# Side-chain recognition in an antibody Fv directed at Desgi_3615

The target is the UPF0235 protein Desgi_3615, from Eubacteriales.

Target sequence: MLDIKEDAGGVSIKIRVQPRAAKNQVSGVMEGALKVRLTAPPVDGAANKACCAFVAELLGVAKGRVAISQGHTGRNKTVRVEGLTAGQVLEKLNY

Starting Fv, with heavy and light chains each numbered sequentially: VH: QVQLQESGPGLVKPSQTLSLTCSFSGFKMNKPLQQVGWIRQPSGKGLEWLAYISVQYPPDYNPSLKSRLTISKDTSKNQVSLKITSVTAADTAVYFCARAFLSVAEYWGQGTLVTVSS VL: DIQMTQSTSSLSASVGDRVTITCRASQRISKALAWYQQKPGKAVKLLIYYASLLRSGVPSRFSGSGSGTDYTLTISSLQQEDFATYFCQQAYSSPLTFGQGTKLEIK

Predicted structure:
């Protein structure tokens, strides 16, 4: 049910963000998007920075390999991750 | 060692409610992308998904049976239960409990046969 | 709903043969496809997920391929213990649906 778009350089993953949570955590899947709760406040720069940092931590990659590609101002975001396959993403998420 | 074991009545009369319990060990229901649920197989037939339940989002039911199905969890007892109301002979099957990740069933129980007969 | 079709219900082969089992989805499923092995009296086993990813502990003679609507399970050198029924399942959308199964019989 998670929609992962893969190309030669990496993957793109849809993220649904819930800010002001008690801790950073994966909270499910919704309409092909990975649901993520973040402690960061709902200010665009803080939420985006926290989202990329958390995704980098989940997937075991350097923060510089993770960027917001769509949805910079909304809770529905697309995150680009360089240098992983869809299979590697799934393995990292089955923790 | 992940293990799942189904417990059921064996025989149920038509129009009654079928109740099944899955007792599991080797894991807890504490991961959001993990589901526990039920798949059935009539004799000599294919597999039919019934329902999955997870820690945080609502149960997901096969819509062809949704009005008759109720899935529930008791995380303190490591149990997931299924009820099927108004059973007929078409509900005769082996019932499997499974643990899934993103709707792919990674671990299955041995199954329990339920026969619906007068 | 997404129907999964395994056009071959039964298939006979000899030990050492290369065997291919096919599965077709009624619409594109973006590689959200799993393969299971069922033997009488045994728990069902997951072999392949995401169309081509081998589950840990599954012998390397098993492989999966496909995209879009057409998927295959291949056993590169059939062994005696591979006698079983094989099912595909789509994990793309609810309701989750299975193929009808392919029974592999060893001569």
């Amino acid at each position: 049910m998670l929609d992962i778009k893969e190309d030669a350089g990496g993957v793109s993953i849809k993220i649904r963000v819930q800010p002001r949570a008690a801790k950073n955590q994966v909270s499910g899947v919704m309409e092909g998007a990975l649901k993520v709760r973040l402690t960061a406040p709902p200010v665009d720069g803080a939420a985006n920075k926290a989202c990329c940092a958390f995704v980098a931590e989940l997937l075991g990659v350097a923060k510089g390999r993770v960027a917001i590609s769509q949805g910079h101002t909304g809770r529905n975001k697309t995150v680009r991750v360089e240098g992983l396959t869809a299979g590697q993403v799934l393995e990292k998420l089955n923790y | 060692q992940v293990q799942l074991q189904e417990s059921g009545p064996g025989l149920v009369k038509p129009s009654q409610t079928l109740s099944l319990t899955c007792s599991f060990s080797g894991f807890k229901m504490n991961k959001p992308l993990q589901q526990v649920g039920w798949i059935r197989q009539p004799s000599g037939k294919g597999l039919e998904w019934l329902a999955y339940i997870s820690v945080q989002y609502p149960p997901d039911y096969n819509p062809s049976l949704k009005s008759r199905l109720t899935i529930s969890k008791d995380t303190s007892k490591n149990q997931v239960s299924l009820k099927i109301t108004s059973v007929t002979a078409a509900d005769t099957a082996v019932y499997f409990c499974a643990r899934a990740f993103l709707s792919v069933a990674e671990y299955w129980g041995q199954g329990t046969l339920v026969t619906v007969s007068s | 709903d997404i129907q999964m079709t395994q056009s071959t219900s039964s298939l006979s082969a000899s030990v050492g043969d290369r065997v291919t089992i096919t599965c077709r989805a009624s619409q594109r499923i973006s590689k959200a496809l799993a393969w299971y092995q069922q033997k009488p009296g045994k728990a069902v086993k997951l072999l392949i997920y995401y169309a081509s990813l081998l589950r840990s502990g599954v012998p390397s003679r098993f492989s999966g391929s496909g995209s879009g609507t057409d998927y295959t399970l291949t056993i590169s050198s059939l062994q005696q213990e591979d006698f079983a029924t094989y099912f595909c399942q789509q994990a793309y959308s609810s309701p989750l649906t299975f193929g009808q199964g392919t029974k592999l019989e060893i001569k």

All structures and outcomes described here are computed predictions, plausible but not verified by measurement.

## Trial 1: Heavy P32S

The heavy P32S variant probably binds about as strongly as the starting design, which remains the baseline. In CDR-H1, proline rests against target V26 and S27. Serine gives up S27 but hydrogen-bonds to the V26 backbone, apparently an even exchange.

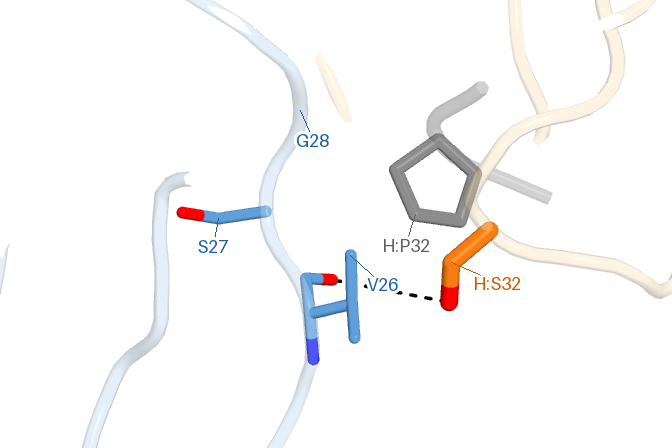
Heavy P32S beside target V26, S27 and G28, with the old side chain gray, the new one orange and target residues blue. Throughout, dashed lines are the polar contacts of just the one model drawn; the text goes by what most predictions agree on, which may be fewer bonds.

## Trial 2: Light Y50F

With light Y50F, the complex is expected to form about as readily, and the baseline stands. Either ring at this CDR-L2 position lies against A86 and L90 on a target helix, suggesting that the hydroxyl is dispensable. Elsewhere, heavy K31 loses its hydrogen bond to the target Y95 backbone and heavy P32 leaves target S27, at no evident cost.

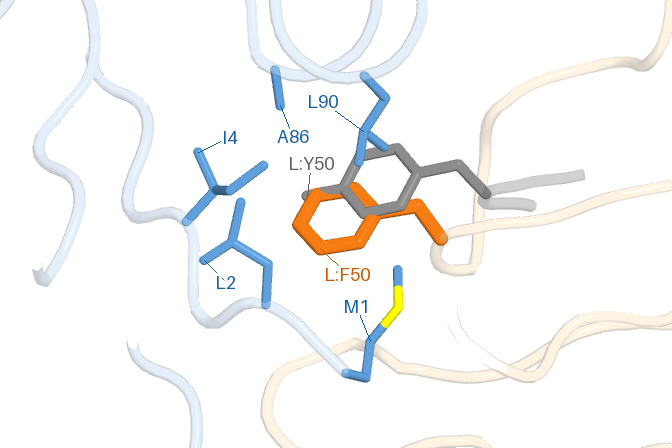
Light Y50F with target I4, A86 and L90.

## Trial 3: Heavy L102M

For heavy L102M, predicted affinity is greatly increased, and the variant becomes the baseline. Leucine in CDR-H3 only grazes target M1, L2, V29 and L90, whereas methionine settles against all of them and reaches L93. Its longer, unbranched side chain probably fits better into this hydrophobic cluster, where the target's N-terminus meets a strand and a helix.

Contacts also appear between heavy Y57 and target S27, heavy V104 and target M1, and light S30 and target D3. Heavy P32 loses target S27, and light L53 loses target G87.

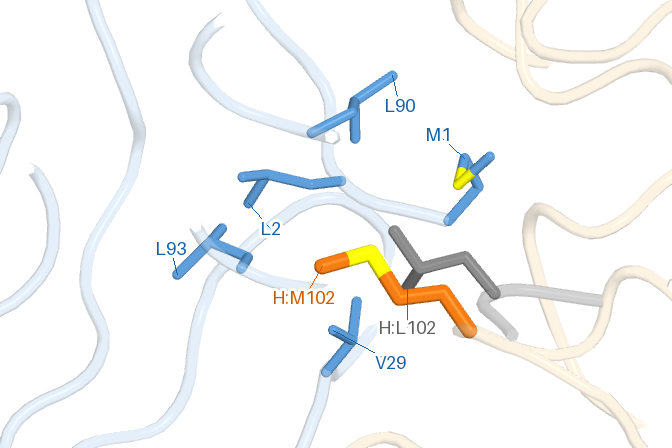
Heavy L102M among target M1, L2, V29, L90 and L93.

## Trial 4: Heavy Y57E

Introducing heavy Y57E raises the modelled affinity, and the mutation joins the baseline. The CDR-H2 tyrosine lies over target S27 and G28. Glutamate keeps the S27 contact and forms a salt bridge with target K35, while light L53 regains target G87. Pairing with the lysine's positive charge appears to be worth more than covering the strand with a ring.

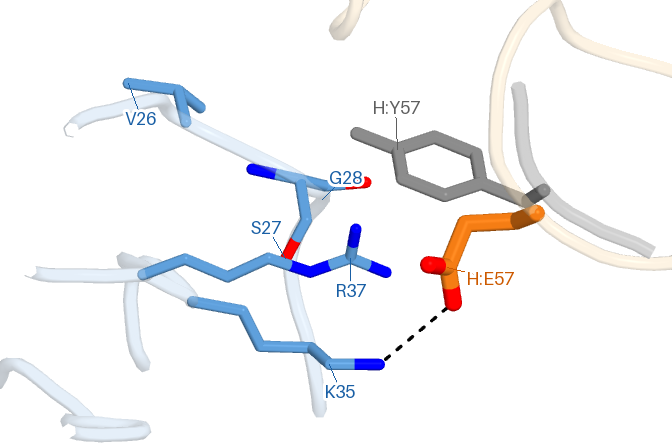
Heavy Y57E near target S27, G28, K35 and R37.

## Trial 5: Heavy K31L and light Y50F

The variant carrying heavy K31L and light Y50F probably binds about as strongly as the baseline and is not retained. Leucine in CDR-H1 meets target Y95 just as lysine does, so the charge seems unnecessary. In this baseline, light Y50 also touches target M1 and hydrogen-bonds to the I4 backbone. Phenylalanine trades these for a nonpolar contact with I4 while keeping A86 and L90.

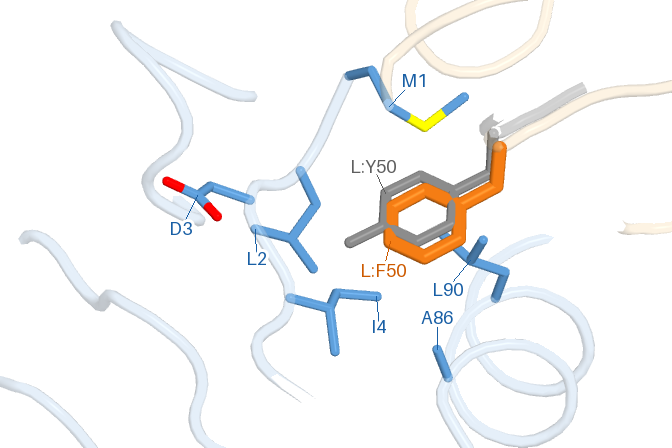
Light Y50F with target M1, I4, A86 and L90.

## Trial 6: Heavy V104T

If the binder undergoes heavy V104T, its complex is predicted to form about as readily, and valine stays. This CDR-H3 valine leans on target M1, which the similarly sized but more polar threonine only skims. The contact seems to contribute little.

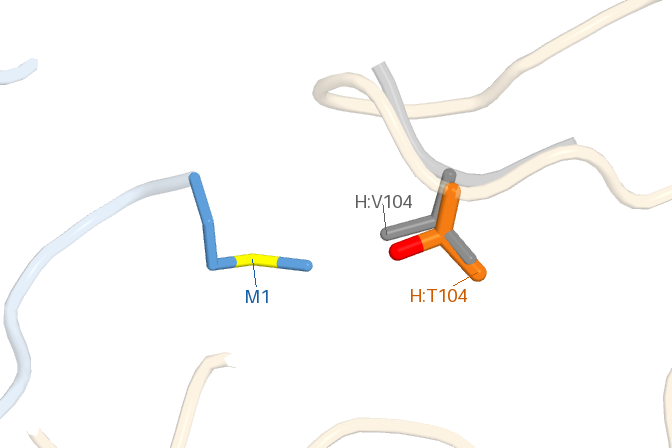
Heavy V104T next to target M1.

## Trial 7: Heavy L33G and heavy F101L

With heavy L33G and F101L together, computed affinity falls far below the baseline, and neither is kept. Heavy L33 in CDR-H1 normally covers target V26, G28 and L34, while heavy F101 in CDR-H3 meets target L90, L93 and N94. The variant cannot be placed reliably on the target, so its contacts are unknown. Loss of hydrophobic bulk in both loops is a plausible cause, but the effects of the mutations cannot be separated.

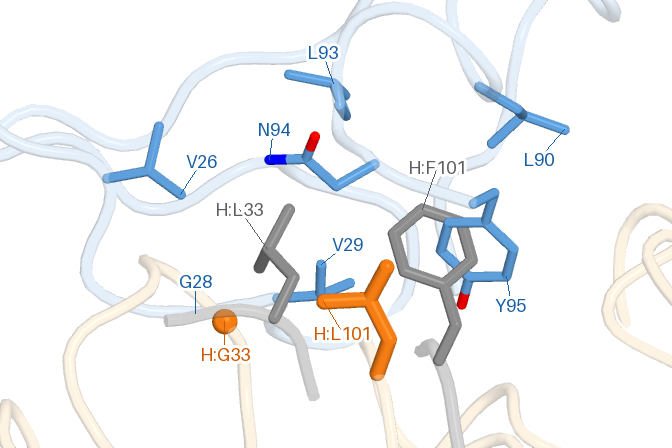
Heavy L33G and F101L with target V26, G28, L90, L93 and N94.

## Trial 8: Light S30T

Introducing light S30T leaves predicted affinity about the same, and the baseline is unchanged. Serine in CDR-L1 hydrogen-bonds to target D3. Threonine stays in contact without that bond, which suggests that it offers little net advantage over bonding to water.

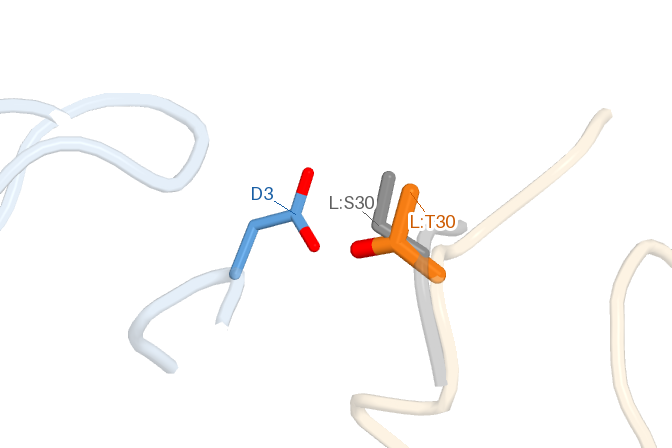
Light S30T beside target D3.

## Trial 9: Heavy K28L

The heavy K28L variant is expected to bind about as strongly and is set aside. Neither lysine nor leucine at this CDR-H1 position makes a lasting contact with the target, consistent with the indifference to charge.

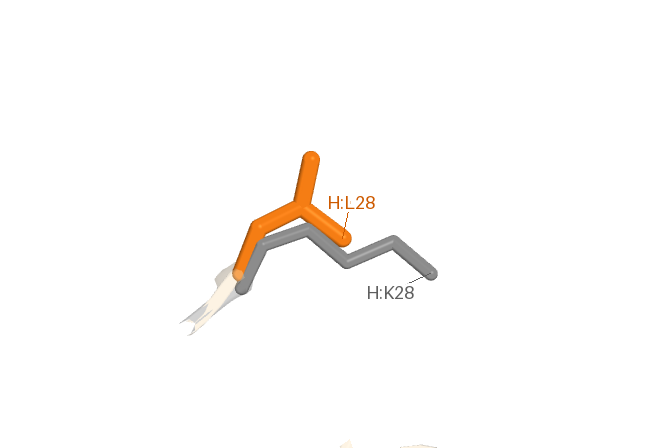
Heavy K28L, with no target residue near enough to be drawn.

## Trial 10: Light S30N

After light S30N, the complex is predicted to form about as readily, so serine remains. Asparagine preserves both the contact and the hydrogen bond with target D3, its amide presumably standing in for the hydroxyl. Serine, threonine and asparagine thus seem interchangeable here.

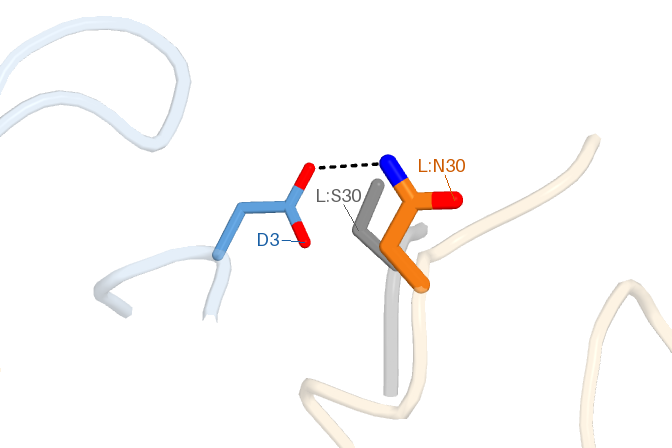
Light S30N beside target D3.

## Trial 11: Heavy M102L

For heavy M102L, modelled affinity is decreased, and the baseline keeps methionine. The restored leucine holds target M1 but loses its close fit with L2, V29, L90 and L93. Heavy V104 and light Y50 also lose target M1, although light Y92 gains a backbone hydrogen bond to it. The reversal supports the inference that this site needs shape and reach as well as hydrophobicity.

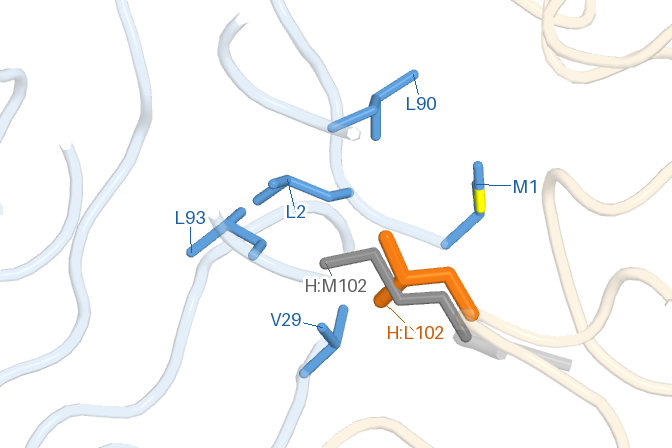
Heavy M102L among target M1, L2, V29, L90 and L93.

## Trial 12: Light Y50V

Introducing light Y50V lowers predicted affinity, and the mutation is dropped. Valine retains target M1 but loses A86, L90 and the hydrogen bond to the I4 backbone. The bond from heavy E106 to target N94 and the contact of light L53 with target G87 also disappear. Since phenylalanine is tolerated, the likely deficit is a ring large enough to reach the helix.

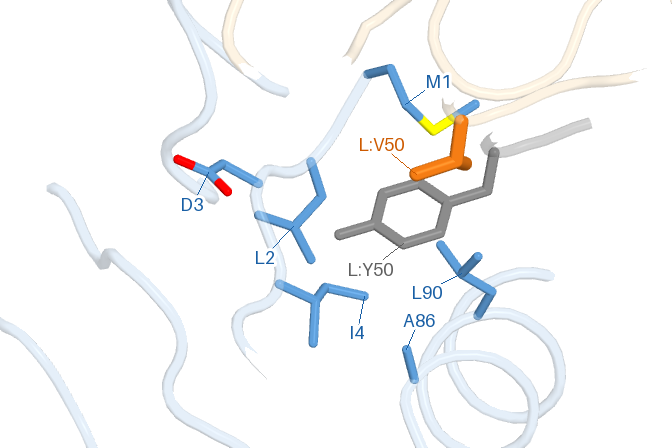
Light Y50V with target M1, I4, A86 and L90.

## Trial 13: Heavy Q34S and light Y49M

The variant with heavy Q34S and light Y49M probably binds about as strongly, leaving the baseline in place. In CDR-H1, serine loses glutamine's hydrogen bond to target N94 and scarcely reaches that residue. In the light framework, methionine gives up tyrosine's contact with target L90 and only brushes M1. Neither original interaction appears essential.

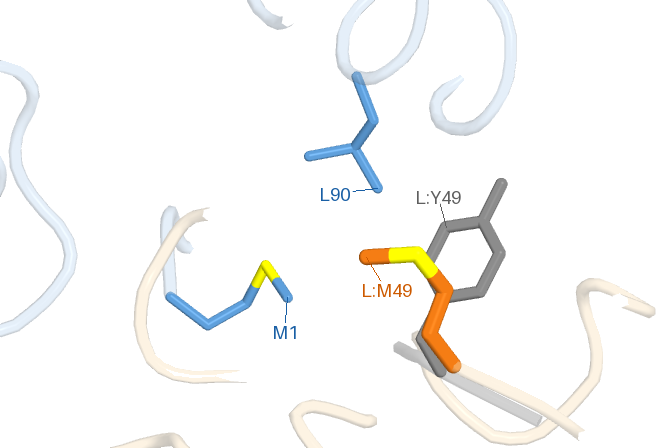
Light Y49M near target M1 and L90.

## Trial 14: Heavy L33Y

If the binder undergoes heavy L33Y, its complex is expected to form less readily, so leucine stays. Tyrosine keeps target V26 and L34 but exchanges G28 for L93, and heavy M102 loses target L90. The larger, more polar side chain may fit the hydrophobic surface poorly and disturb the methionine.

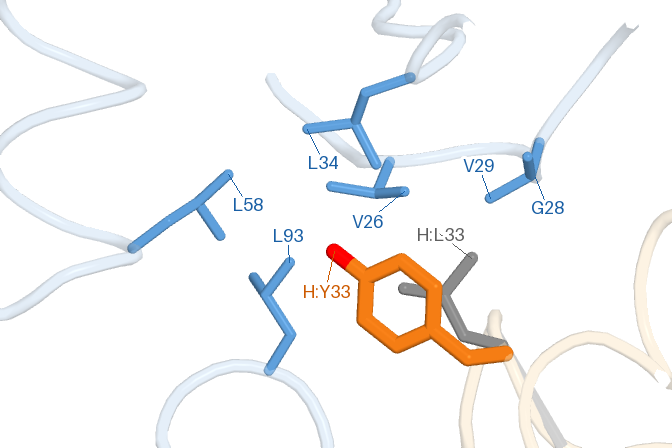
Heavy L33Y among target V26, G28, L34 and L93.

## Trial 15: Heavy F101W and light Y92S

For heavy F101W with light Y92S, computed affinity roughly matches the baseline, and neither mutation is carried forward. Tryptophan covers target L90, L93 and N94 as phenylalanine does, suggesting room for a larger ring, though heavy E106 loses its hydrogen bond to N94. In CDR-L3, tyrosine only grazes target M1, E31 and G32, and serine still grazes the latter two.

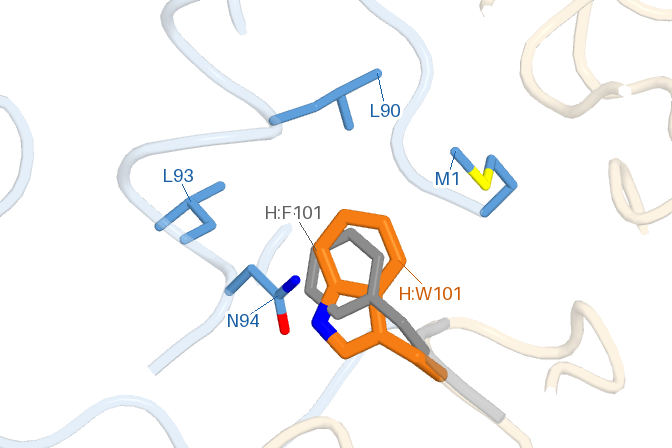
Heavy F101W with target M1, L90, L93 and N94.

## Trial 16: Heavy Q34H and heavy Q56L

Introducing heavy Q34H and Q56L raises predicted affinity, and both enter the baseline. Histidine preserves the hydrogen bond to target N94 and also lies closely against that residue. In CDR-H2, leucine replaces a hydrogen bond to target Q25 with a contact at S27. Heavy L33 additionally reaches target L93. Closer surface fit may explain the gain, but neither mutation can be credited alone.

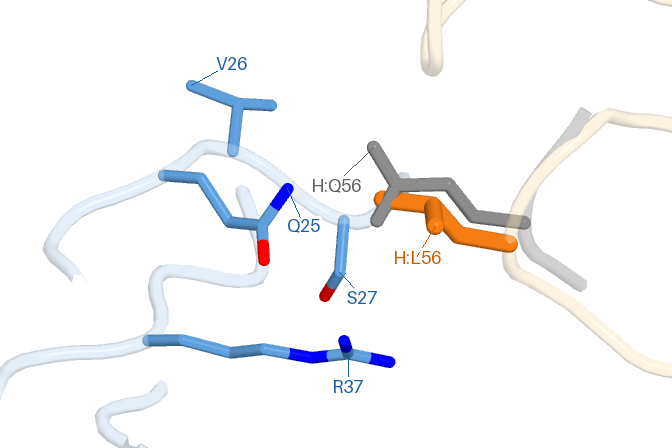
Heavy Q56L near target Q25, V26, S27 and R37.

## Trial 17: Heavy F101N

The heavy F101N variant is predicted to bind less strongly and is not adopted. In this baseline, phenylalanine rests on target L93 and N94. Asparagine instead hydrogen-bonds to the N94 backbone and touches Y95, while heavy K31 loses target Y95 and heavy H34 loses its hold on target N94. The new polar bond apparently cannot repay the loss of the ring and the surrounding contacts.

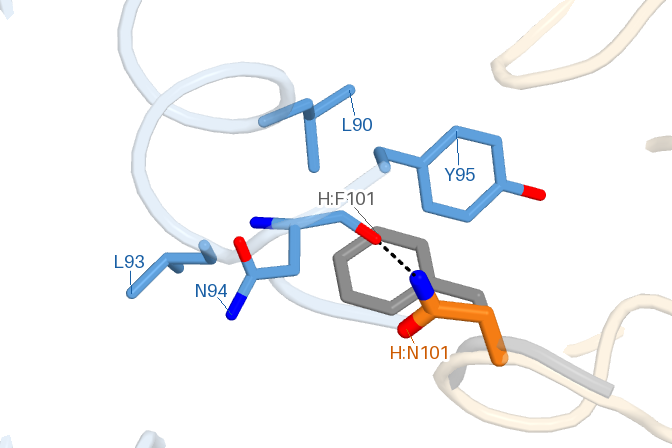
Heavy F101N with target L90, L93, N94 and Y95.

## Trial 18: Heavy M102Q

With heavy M102Q, the complex is expected to form less readily, and methionine is retained. Glutamine still touches target M1 and V29 and hydrogen-bonds to the L2 backbone. However, it loses the nonpolar contacts with L2, L90 and L93, as well as a backbone hydrogen bond to M1. Because the two side chains are similar in length, the polar amide is the likely mismatch.

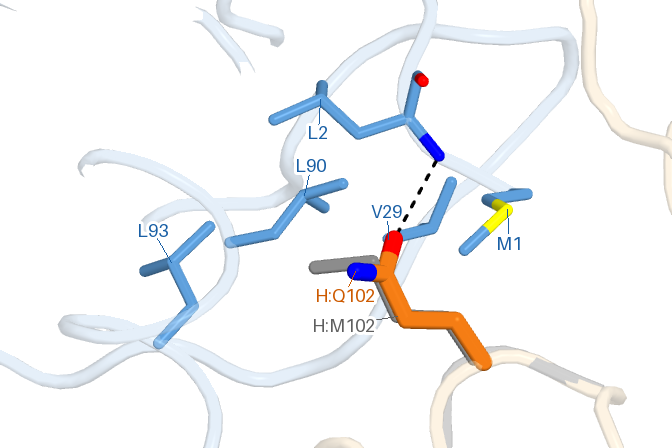
Heavy M102Q among target M1, L2, V29, L90 and L93.

## The final design

The best design is the baseline from trial 16, carrying heavy Q34H, Q56L, Y57E and L102M with an unchanged light chain. It is predicted to bind far more strongly than the starting design, and its interface is modelled with confidence.

Final Fv: VH: QVQLQESGPGLVKPSQTLSLTCSFSGFKMNKPLHQVGWIRQPSGKGLEWLAYISVLEPPDYNPSLKSRLTISKDTSKNQVSLKITSVTAADTAVYFCARAFMSVAEYWGQGTLVTVSS VL: DIQMTQSTSSLSASVGDRVTITCRASQRISKALAWYQQKPGKAVKLLIYYASLLRSGVPSRFSGSGSGTDYTLTISSLQQEDFATYFCQQAYSSPLTFGQGTKLEIK

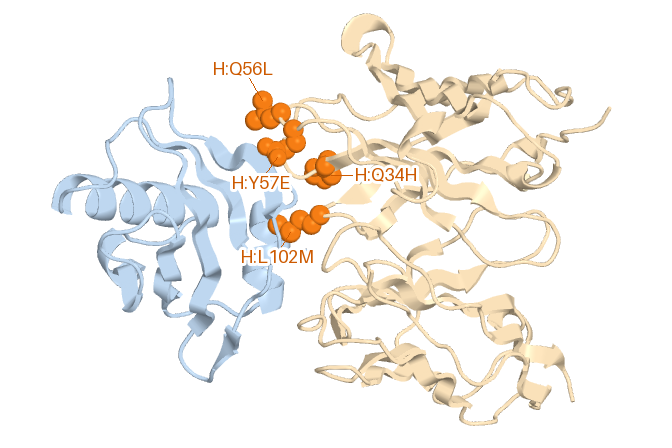
The final complex, with the target pale blue, the binder pale orange and side chains that differ from the start as orange spheres.

## What this target wants from a binder

The predictions chiefly favor well-fitted hydrophobic side chains. Methionine at heavy 102 spans target M1, L2, V29, L90 and L93, and leucine at heavy 33 covers the strand residues V26, G28 and L34. Aromatic rings suit heavy 101, against target L93 and N94, and light 50, against target A86 and L90.

Around this core, the predictions favor glutamate at heavy 57 opposite target K35, together with the pairing of histidine at heavy 34 and leucine at heavy 56. Heavy 28, 32 and 104 and light 30 tolerate the substitutions tried.

The mutations to avoid are those that put leucine or glutamine at heavy 102, tyrosine at heavy 33, asparagine at heavy 101 or valine at light 50, or that shrink heavy 33 and 101 together. In these models, a new hydrogen bond does not make up for lost hydrophobic contact in the core.